User: What chemical problem does this site on a PadR family transcriptional regulator pose for a nanobody?

Target: MYQRGLRDRDACMRNAIVTAKADWIRATLEPVILETIAGGATYGYDIARAIQVASDGRLLAQEGTLYPALHRLEKRGYLRATWKLSPEGRRRKHYALTAAGRRQLETVREEWASFSRAVNQILGTVHVGIVST

Starting nanobody: EVQLQASGGGLVQAGGSLRLSCAASGSGFGIFLRAWYRQSPGKERELVAKSIFSGKTVADSVKGRFTISNDAAKNTVDLQMNSLKPEDTAVYYCNAVYSATTSSSSGLGYVWGQGTQVTVSS

Folding the sequences together gives this model.
Amino acid sequence: MYQRGLRDRDACMRNAIVTAKADWIRATLEPVILETIAGGATYGYDIARAIQVASDGRLLAQEGTLYPALHRLEKRGYLRATWKLSPEGRRRKHYALTAAGRRQLETVREEWASFSRAVNQILGTVHVGIVST
Amino acid sequence: EVQLQASGGGLVQAGGSLRLSCAASGSGFGIFLRAWYRQSPGKERELVAKSIFSGKTVADSVKGRFTISNDAAKNTVDLQMNSLKPEDTAVYYCNAVYSATTSSSSGLGYVWGQGTQVTVSS
Repeated sequence: MYQRGLRDRDACMRNAIVTAKADWIRATLEPVILETIAGGATYGYDIARAIQVASDGRLLAQEGTLYPALHRLEKRGYLRATWKLSPEGRRRKHYALTAAGRRQLETVREEWASFSRAVNQILGTVHVGIVST
Repeated sequence: EVQLQASGGGLVQAGGSLRLSCAASGSGFGIFLRAWYRQSPGKERELVAKSIFSGKTVADSVKGRFTISNDAAKNTVDLQMNSLKPEDTAVYYCNAVYSATTSSSSGLGYVWGQGTQVTVSS
């Protein structure tokens, strides 16, 4: 059915990949951005594409959602942005995690593990390998 | 740009172990996805294991026997293969998806390494 685990009721296991709802993406995007930048994607457009590739298309971070999240993370001191020129000569922001951003990433990994385990237990989806013990 | 070099293949008896390594070279990039594929004669290349950011998965056919890990000291992604079976005989390929960390390029990069032969005799 799936190459990777997901909710089994949505039939996406046997079918086309289903993108996550906008509200769920908005609620979870900041931790995902921190992971993505830690993994080496440093420009906004590349960050969005890396998220899409890494999630097999399930997470689509559109500009109207992505750039406000980047701005919030920068204001909180989790990201440092510097302007650099692209190969085409256009200015674009290069993002990097600060020390605080790296610590926040460790925190959100732990919080998400606990939260997702609780939700999956209630929903009866603990057979997904990501959350099983 | 980014280049991948796979190593560690060889001939081993059934029940034995091998460790494959995929070293990345080049500068100005961050690799966020690394994967191992394998291809037996007459079959399509299949995913064996992948490492996506902090997450790791393996294919069902090798679960419990193969483990993917990063070796920070060698800048490699490794595939530890235990309890090998003759059906694991294949050419193993590593693959990576990366993003430039400098302004010298744009977009995501995709690269394949040369294959390394694994042969498991009964």

Expert: The site mixes small helix and loop residues, which offer little to grip, with tyrosines and charges of both signs. A binder has to cover the nonpolar surface without stranding polar groups. Every structure and binding verdict here comes from computation, not from experiment. Numbering runs sequentially along each chain, without an antibody scheme. Swaps are always in the nanobody, and the starting design is the initial running best.

User: In CDR2, I52 rests on target A54, and S54 hydrogen-bonds to target E35 and R109. In CDR3, G107's backbone bonds to target D46. What does I52F+S54K+G107K do?

Expert: Predicted binding is greatly reduced, and no reliable bound structure emerges. All three side chains grow, so crowding is plausible, but no single swap can be blamed.

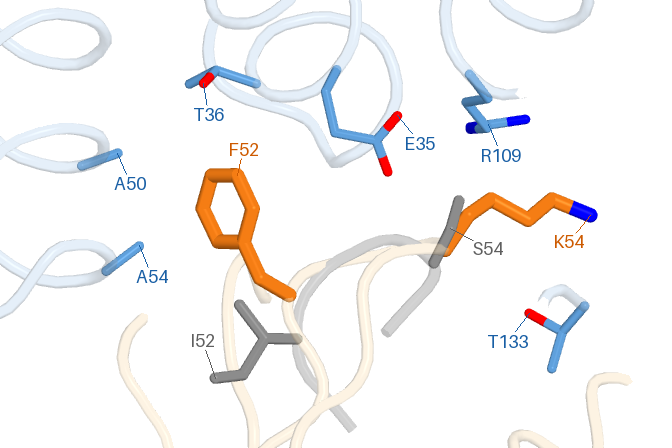
S54K and I52F near target E35, A54 and R109, with old side chains gray, new ones orange and target residues blue. These views use one predicted model apiece and draw its polar contacts as dashes; a bond that most other predictions lack is treated as absent in the text.

User: CDR3's S99 touches target A41, S103 touches target K84, and L108 lies against target R49 and A50. How does S99K+S103F+L108Q fare?

Expert: It is far inferior by the score, with no dependable placement. Replacing leucine with polar glutamine may weaken a nonpolar contact, though either enlarged serine could also interfere.

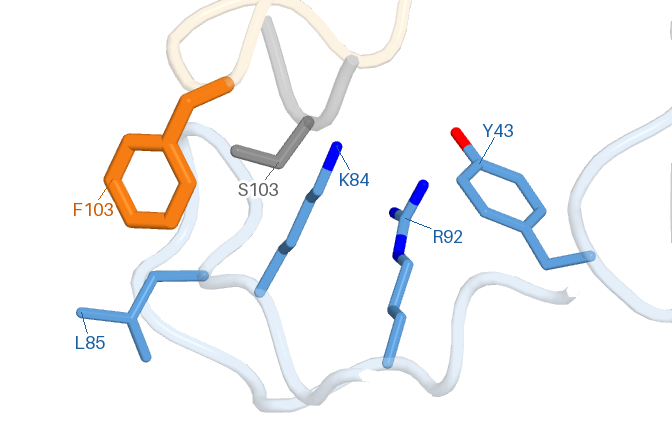
S103F beside target Y43, K84 and R92.

User: And I52P+S99V+S104D? I52 and S99 meet target A54 and A41, while CDR3's S104 only grazes target P87.

Expert: Predicted affinity decreases sharply, and the docking is uncertain. Proline restricts the backbone and might distort CDR2, but its effect is not separable here.

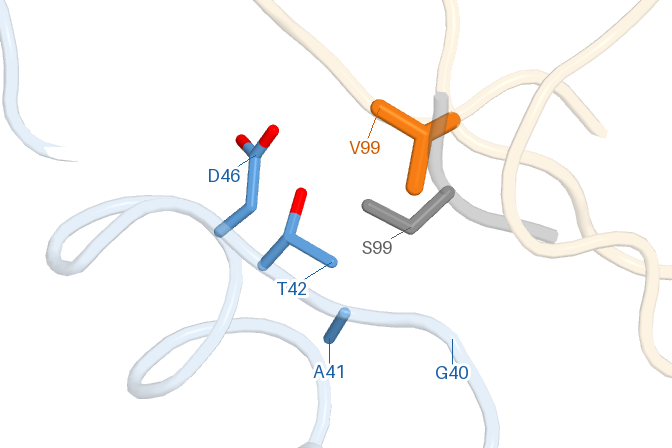
S99V near target G40, A41 and T42, with the variant laid onto the earlier design's pose.

User: CDR1's F32 covers target G39 and A50, and CDR3's T102 makes a backbone hydrogen bond to target Y43. What about F32I+T102G?

Expert: Predicted binding is reduced. I32 keeps A50 but misses G39, and G102 only brushes Y43. The smaller residues seem to give up coverage and a hydrogen bond without compensation.

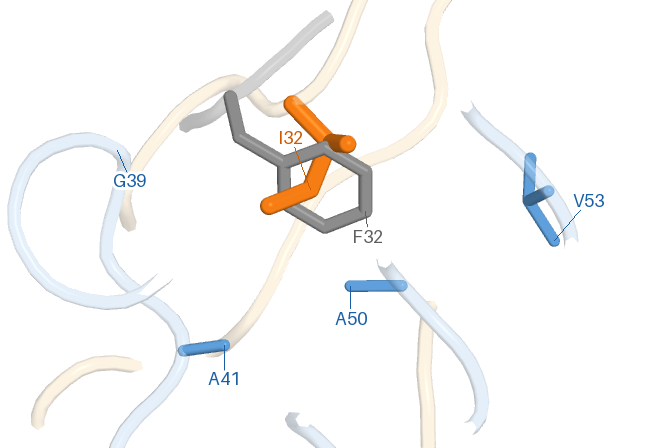
F32I near target G39, A50 and V53.

User: CDR2's F53 spans target E35, T36, G39 and A54, beside the bonds from S54 to E35 and R109. G107 bonds to target D46. What comes of F53Y+S54I+G107R?

Expert: The variant is much inferior by the score and cannot be placed with confidence. Isoleucine lacks the hydroxyl that suits the target's charged pair, which is one possible cause.

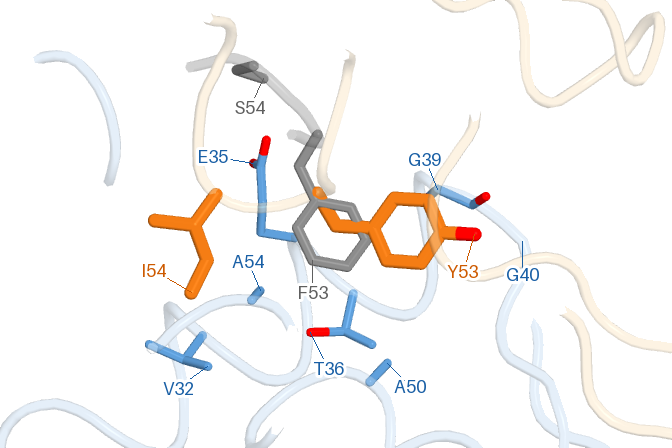
F53Y and S54I near target E35, T36, G39 and A54.

User: F32T+F53R+S104V replaces both phenylalanines around target G39, plus the serine near target P87. What happens?

Expert: There is a large decrease in predicted affinity, with no trustworthy complex to inspect. Small target residues leave a flat surface that probably suits rings better than threonine or charged arginine.

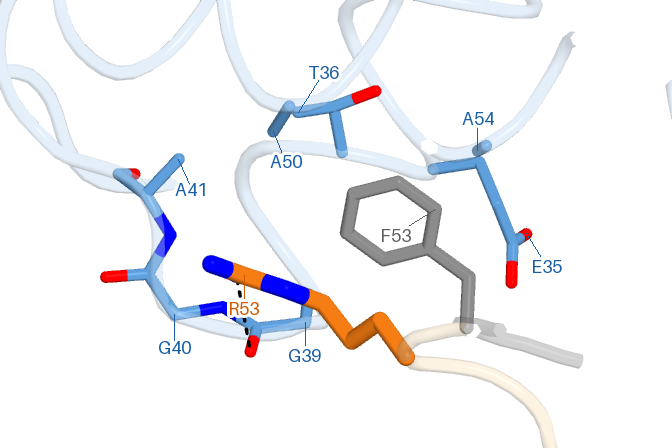
F53R near target E35, T36, G39 and A54.

User: How about F53W+S54Q+T102S, altering the ring on the target's helix, the serine bonded to E35 and R109, and the threonine bonded to Y43?

Expert: This one is inferior by the score. W53 holds target E35, T36 and A54, trading G39 for A50. Q54 merely leans on R109, and S102 hardly reaches Y43. The larger ring finds room, so the missing hydrogen bonds may be the cost.

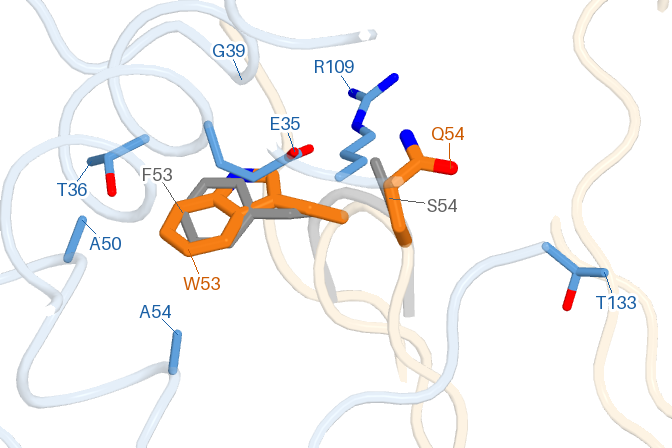
F53W and S54Q near target E35, T36, A50, A54 and R109.

User: F53 covers that helix patch, S99 touches target A41, and CDR3's S105 has a backbone bond to target R92. What does F53L+S99T+S105R give?

Expert: Predicted binding is heavily reduced, and the nanobody sits differently. L53 retains only E35, and R105 just skims R92. T99 keeps A41 and bonds to the backbone of target G40, apparently too little to offset those losses.

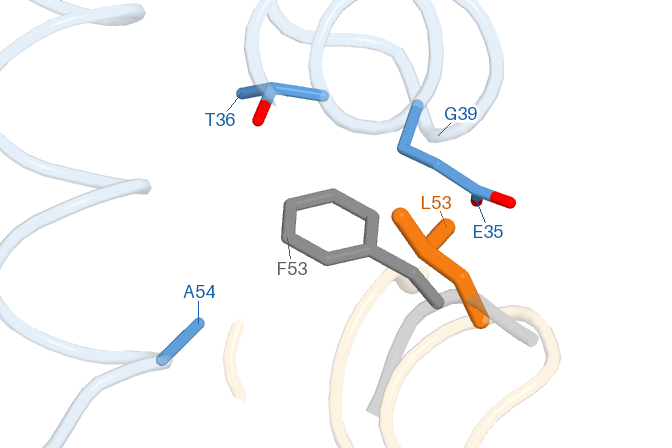
F53L near target E35, T36, G39 and A54.

User: S99A+L108V trims the serine on target A41 and the leucine on target R49 and A50. How does it compare?

Expert: Predicted affinity decreases steeply, and no credible binding mode appears. In this arrangement, valine's shorter reach or the lost hydroxyl could matter.

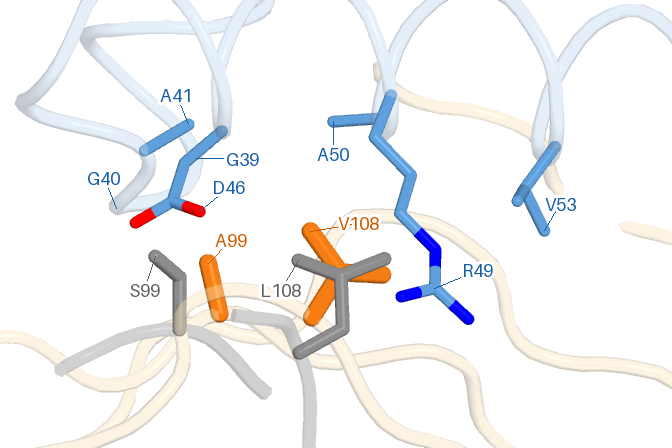
L108V and S99A near target A41, R49 and A50.

User: What about S104D+L108V, at the light contact with target P87 and the same leucine contact?

Expert: By the score it is far inferior, again without a reliable docking. Sharing L108V with the previous variant suggests that leucine matters in the starting design, although the swap is not tested alone.

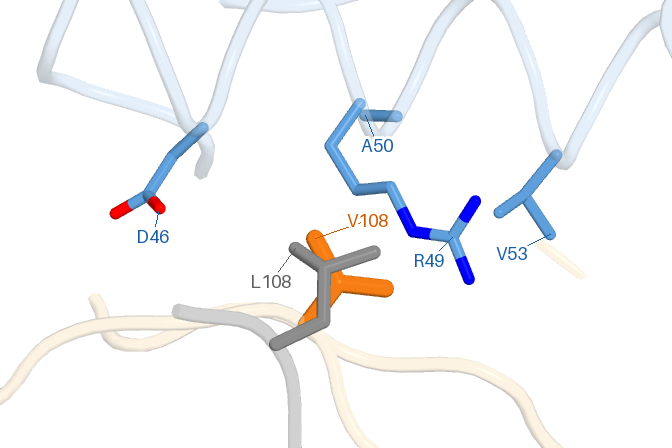
L108V near target R49, A50 and V53.

User: CDR1's G30 scarcely meets target G39 and G40. F32 covers G39 and A50, and T102 bonds to Y43. What does G30F+F32I+T102G do?

Expert: Predicted binding is improved, making this the running best. The nanobody repositions: F30 covers target G39, G40, A41 and A50, I32 reaches A50, V53 and A54, and G102's backbone bonds to D46 and R92. S104 gains target Y45. Several contacts go, including the salt bridge from nanobody K50 to target D56, F53's contact with E35 and S99's with A41.

Since F32I+T102G alone is inferior by the score, G30F makes the difference in this combination. Its ring probably supplies a broad face for the exposed target backbone.

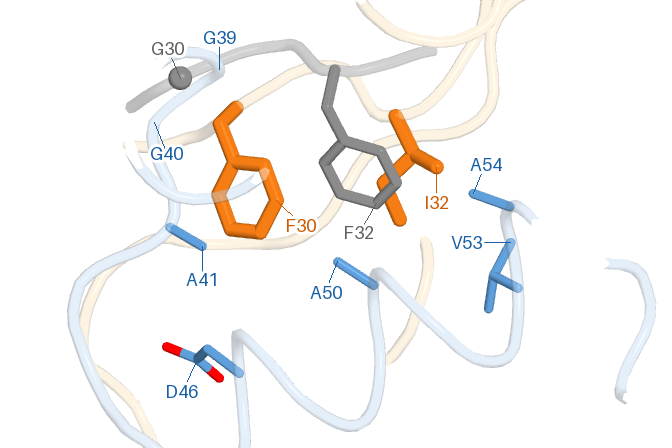
G30F and F32I near target G39, G40, A41, A50 and V53.

User: From there, what of F30S+S99I+G102V? F30 and G102 have the contacts just described, and S99 now hydrogen-bonds to target R49.

Expert: Predicted affinity decreases greatly. S30 only grazes G39 and G40, I99 touches A41, and V102 has no lasting partner. The nanobody moves, regaining the K50 salt bridge but pulling I32 off V53 and A54, and S104 off Y45. Nonpolar coverage and hydrogen bonds seem to outweigh that charge pair.

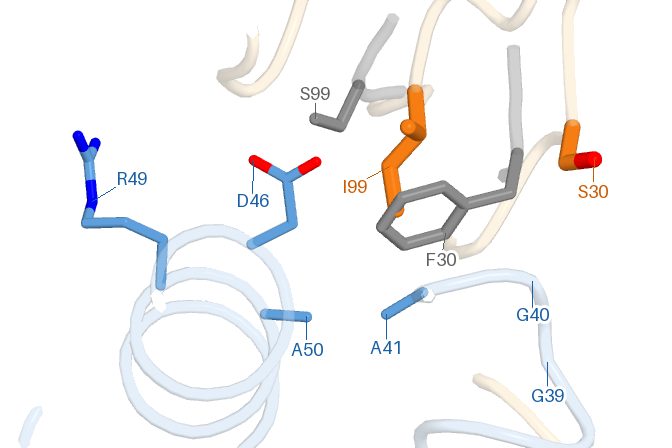
F30S and S99I near target G39, G40, A41 and R49.

User: In CDR3, S103 lightly touches target Y45, D46, R49, E88 and R92, while S106 has no steady partner. How does S103L+S106Y fare?

Expert: It is much inferior by the score. L103 just brushes target P87 and Y106 brushes R49, while the binder shifts and G102 loses its bond to D46. Bulk here may stop the loop's backbone from approaching closely.

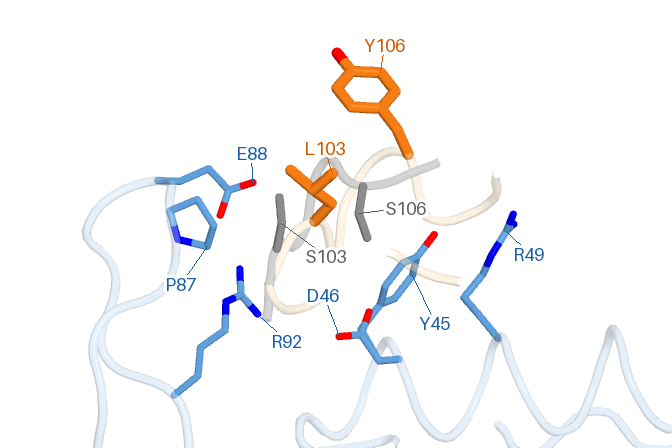
S103L and S106Y near target D46, R49 and P87.

User: CDR1's R34 has no steady target contact, CDR3's A100 grazes target D46, and L108 now lies on target R49 and V53. What about R34M+A100Y+L108V?

Expert: Predicted affinity increases, and all three swaps join the running best. M34 stays off the target, Y100 skims D46 and R49, and V108 keeps R49. These contacts do not explain the gain. Valine is tolerated here despite the earlier L108V results, so its effect may depend on the surrounding design.

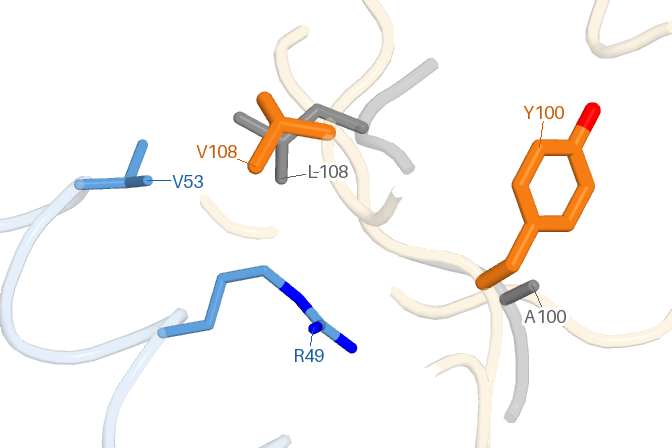
L108V and A100Y with target R49 and V53.

User: I52 rests on target A54, Y100 skims target D46 and R49, and G107 grazes R49. What follows from I52V+Y100E+G107K?

Expert: Predicted binding is essentially unchanged, so the running best stays. V52 keeps A54, E100 hardly touches D46, and K107 has no steady partner. S99 and the S103 backbone lose hydrogen bonds to R49. The swapped positions appear fairly tolerant here, unless opposing effects cancel.

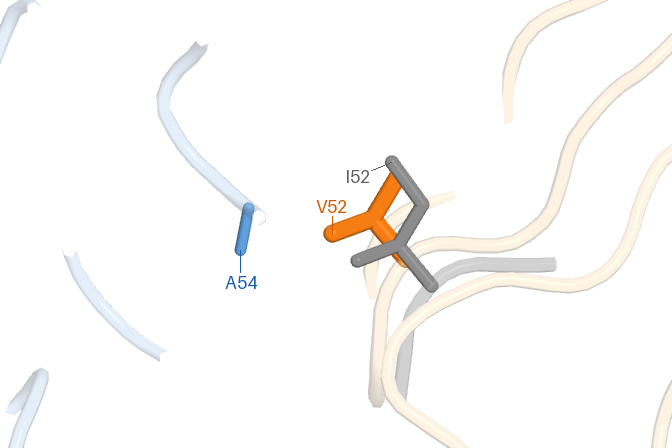
I52V beside target A54.

User: S104 now hydrogen-bonds to target E88, and S106 brushes target R49. What does S104R+S106G do?

Expert: The variant is superior by the score and becomes the running best. R104 lies against target Y45, despite the like charge of target R90 nearby. G106's backbone bonds to R49, and G102 regains its backbone bond to R92. Arginine suits an aromatic face, and glycine may let the loop settle closer, but neither swap is isolated.

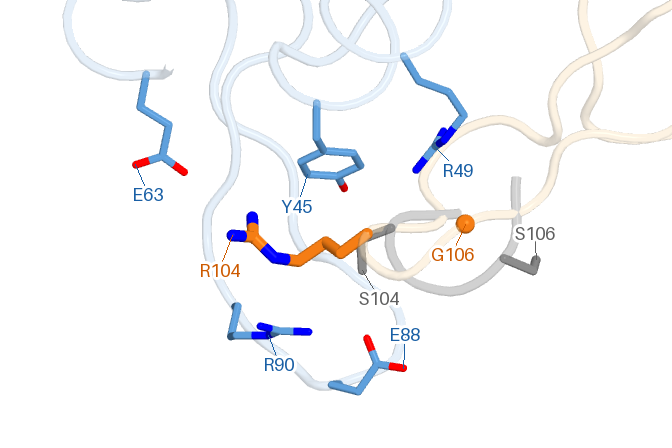
S104R and S106G near target Y45, R49, E88 and R90.

User: With R104 on target Y45 and near R90, and CDR3's G109 lacking a steady partner, what about R104D+G109N?

Expert: Predicted affinity decreases. D104 forms a salt bridge with target R92 but sits near negatively charged E88, and N109 stays off the target. The side-chain contact with Y45 goes, as do G102's backbone bonds to Y45 and R92. The new charge pair apparently cannot repay that.

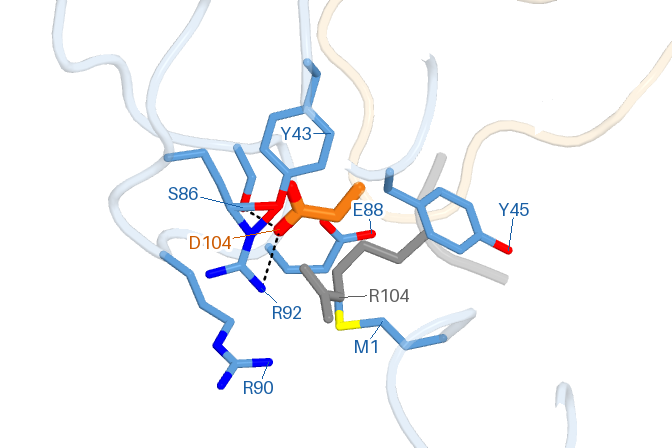
R104D near target Y45, E88, R90 and R92.

User: Which design is best overall?

Expert: The one carrying G30F+F32I+R34M+A100Y+T102G+S104R+S106G+L108V. It is far superior to the start by the score, and its interface is predicted with confidence.

Final nanobody: EVQLQASGGGLVQAGGSLRLSCAASGSGFFIILMAWYRQSPGKERELVAKSIFSGKTVADSVKGRFTISNDAAKNTVDLQMNSLKPEDTAVYYCNAVYSYTGSRSGGVGYVWGQGTQVTVSS

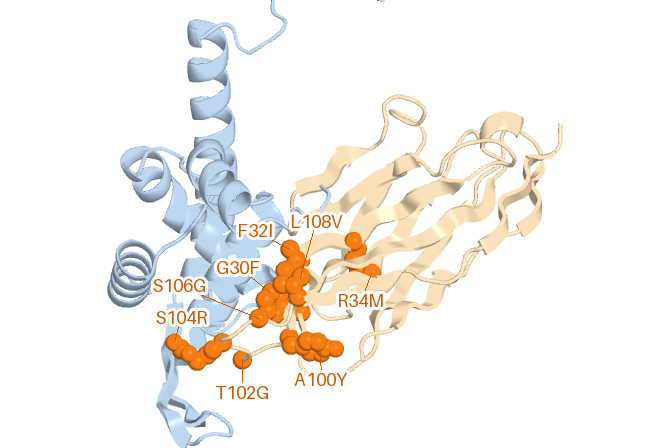
The whole final complex, with the target pale blue, the binder pale orange and side chains that differ from the start as orange spheres.

User: So what does this target want from a binder?

Expert: The predictions favor nonpolar cover over its small residues. That means an aromatic ring at nanobody position 30 for target G40, A41 and A50, with isoleucine at 32 for A50, V53 and A54. They also favor phenylalanine at 53 for T36, G39, A50 and A54, and modest aliphatic residues at 52 and 108. Serine at 54 supplies hydrogen bonds to target E35 and R109.

In CDR3, they favor small residues that bond to the target's polar patch: glycine at 102 for Y45, D46 and R92, and serines at 99 and 103 with glycine at 106 for R49. A long side chain at 104, here arginine, rests on Y45.

They argue against removing the rings at 30 or 53, adding bulk at 54, 102, 103 or 106, and trading close fit for a salt bridge. Because the swaps come in groups, most of these preferences remain inferences.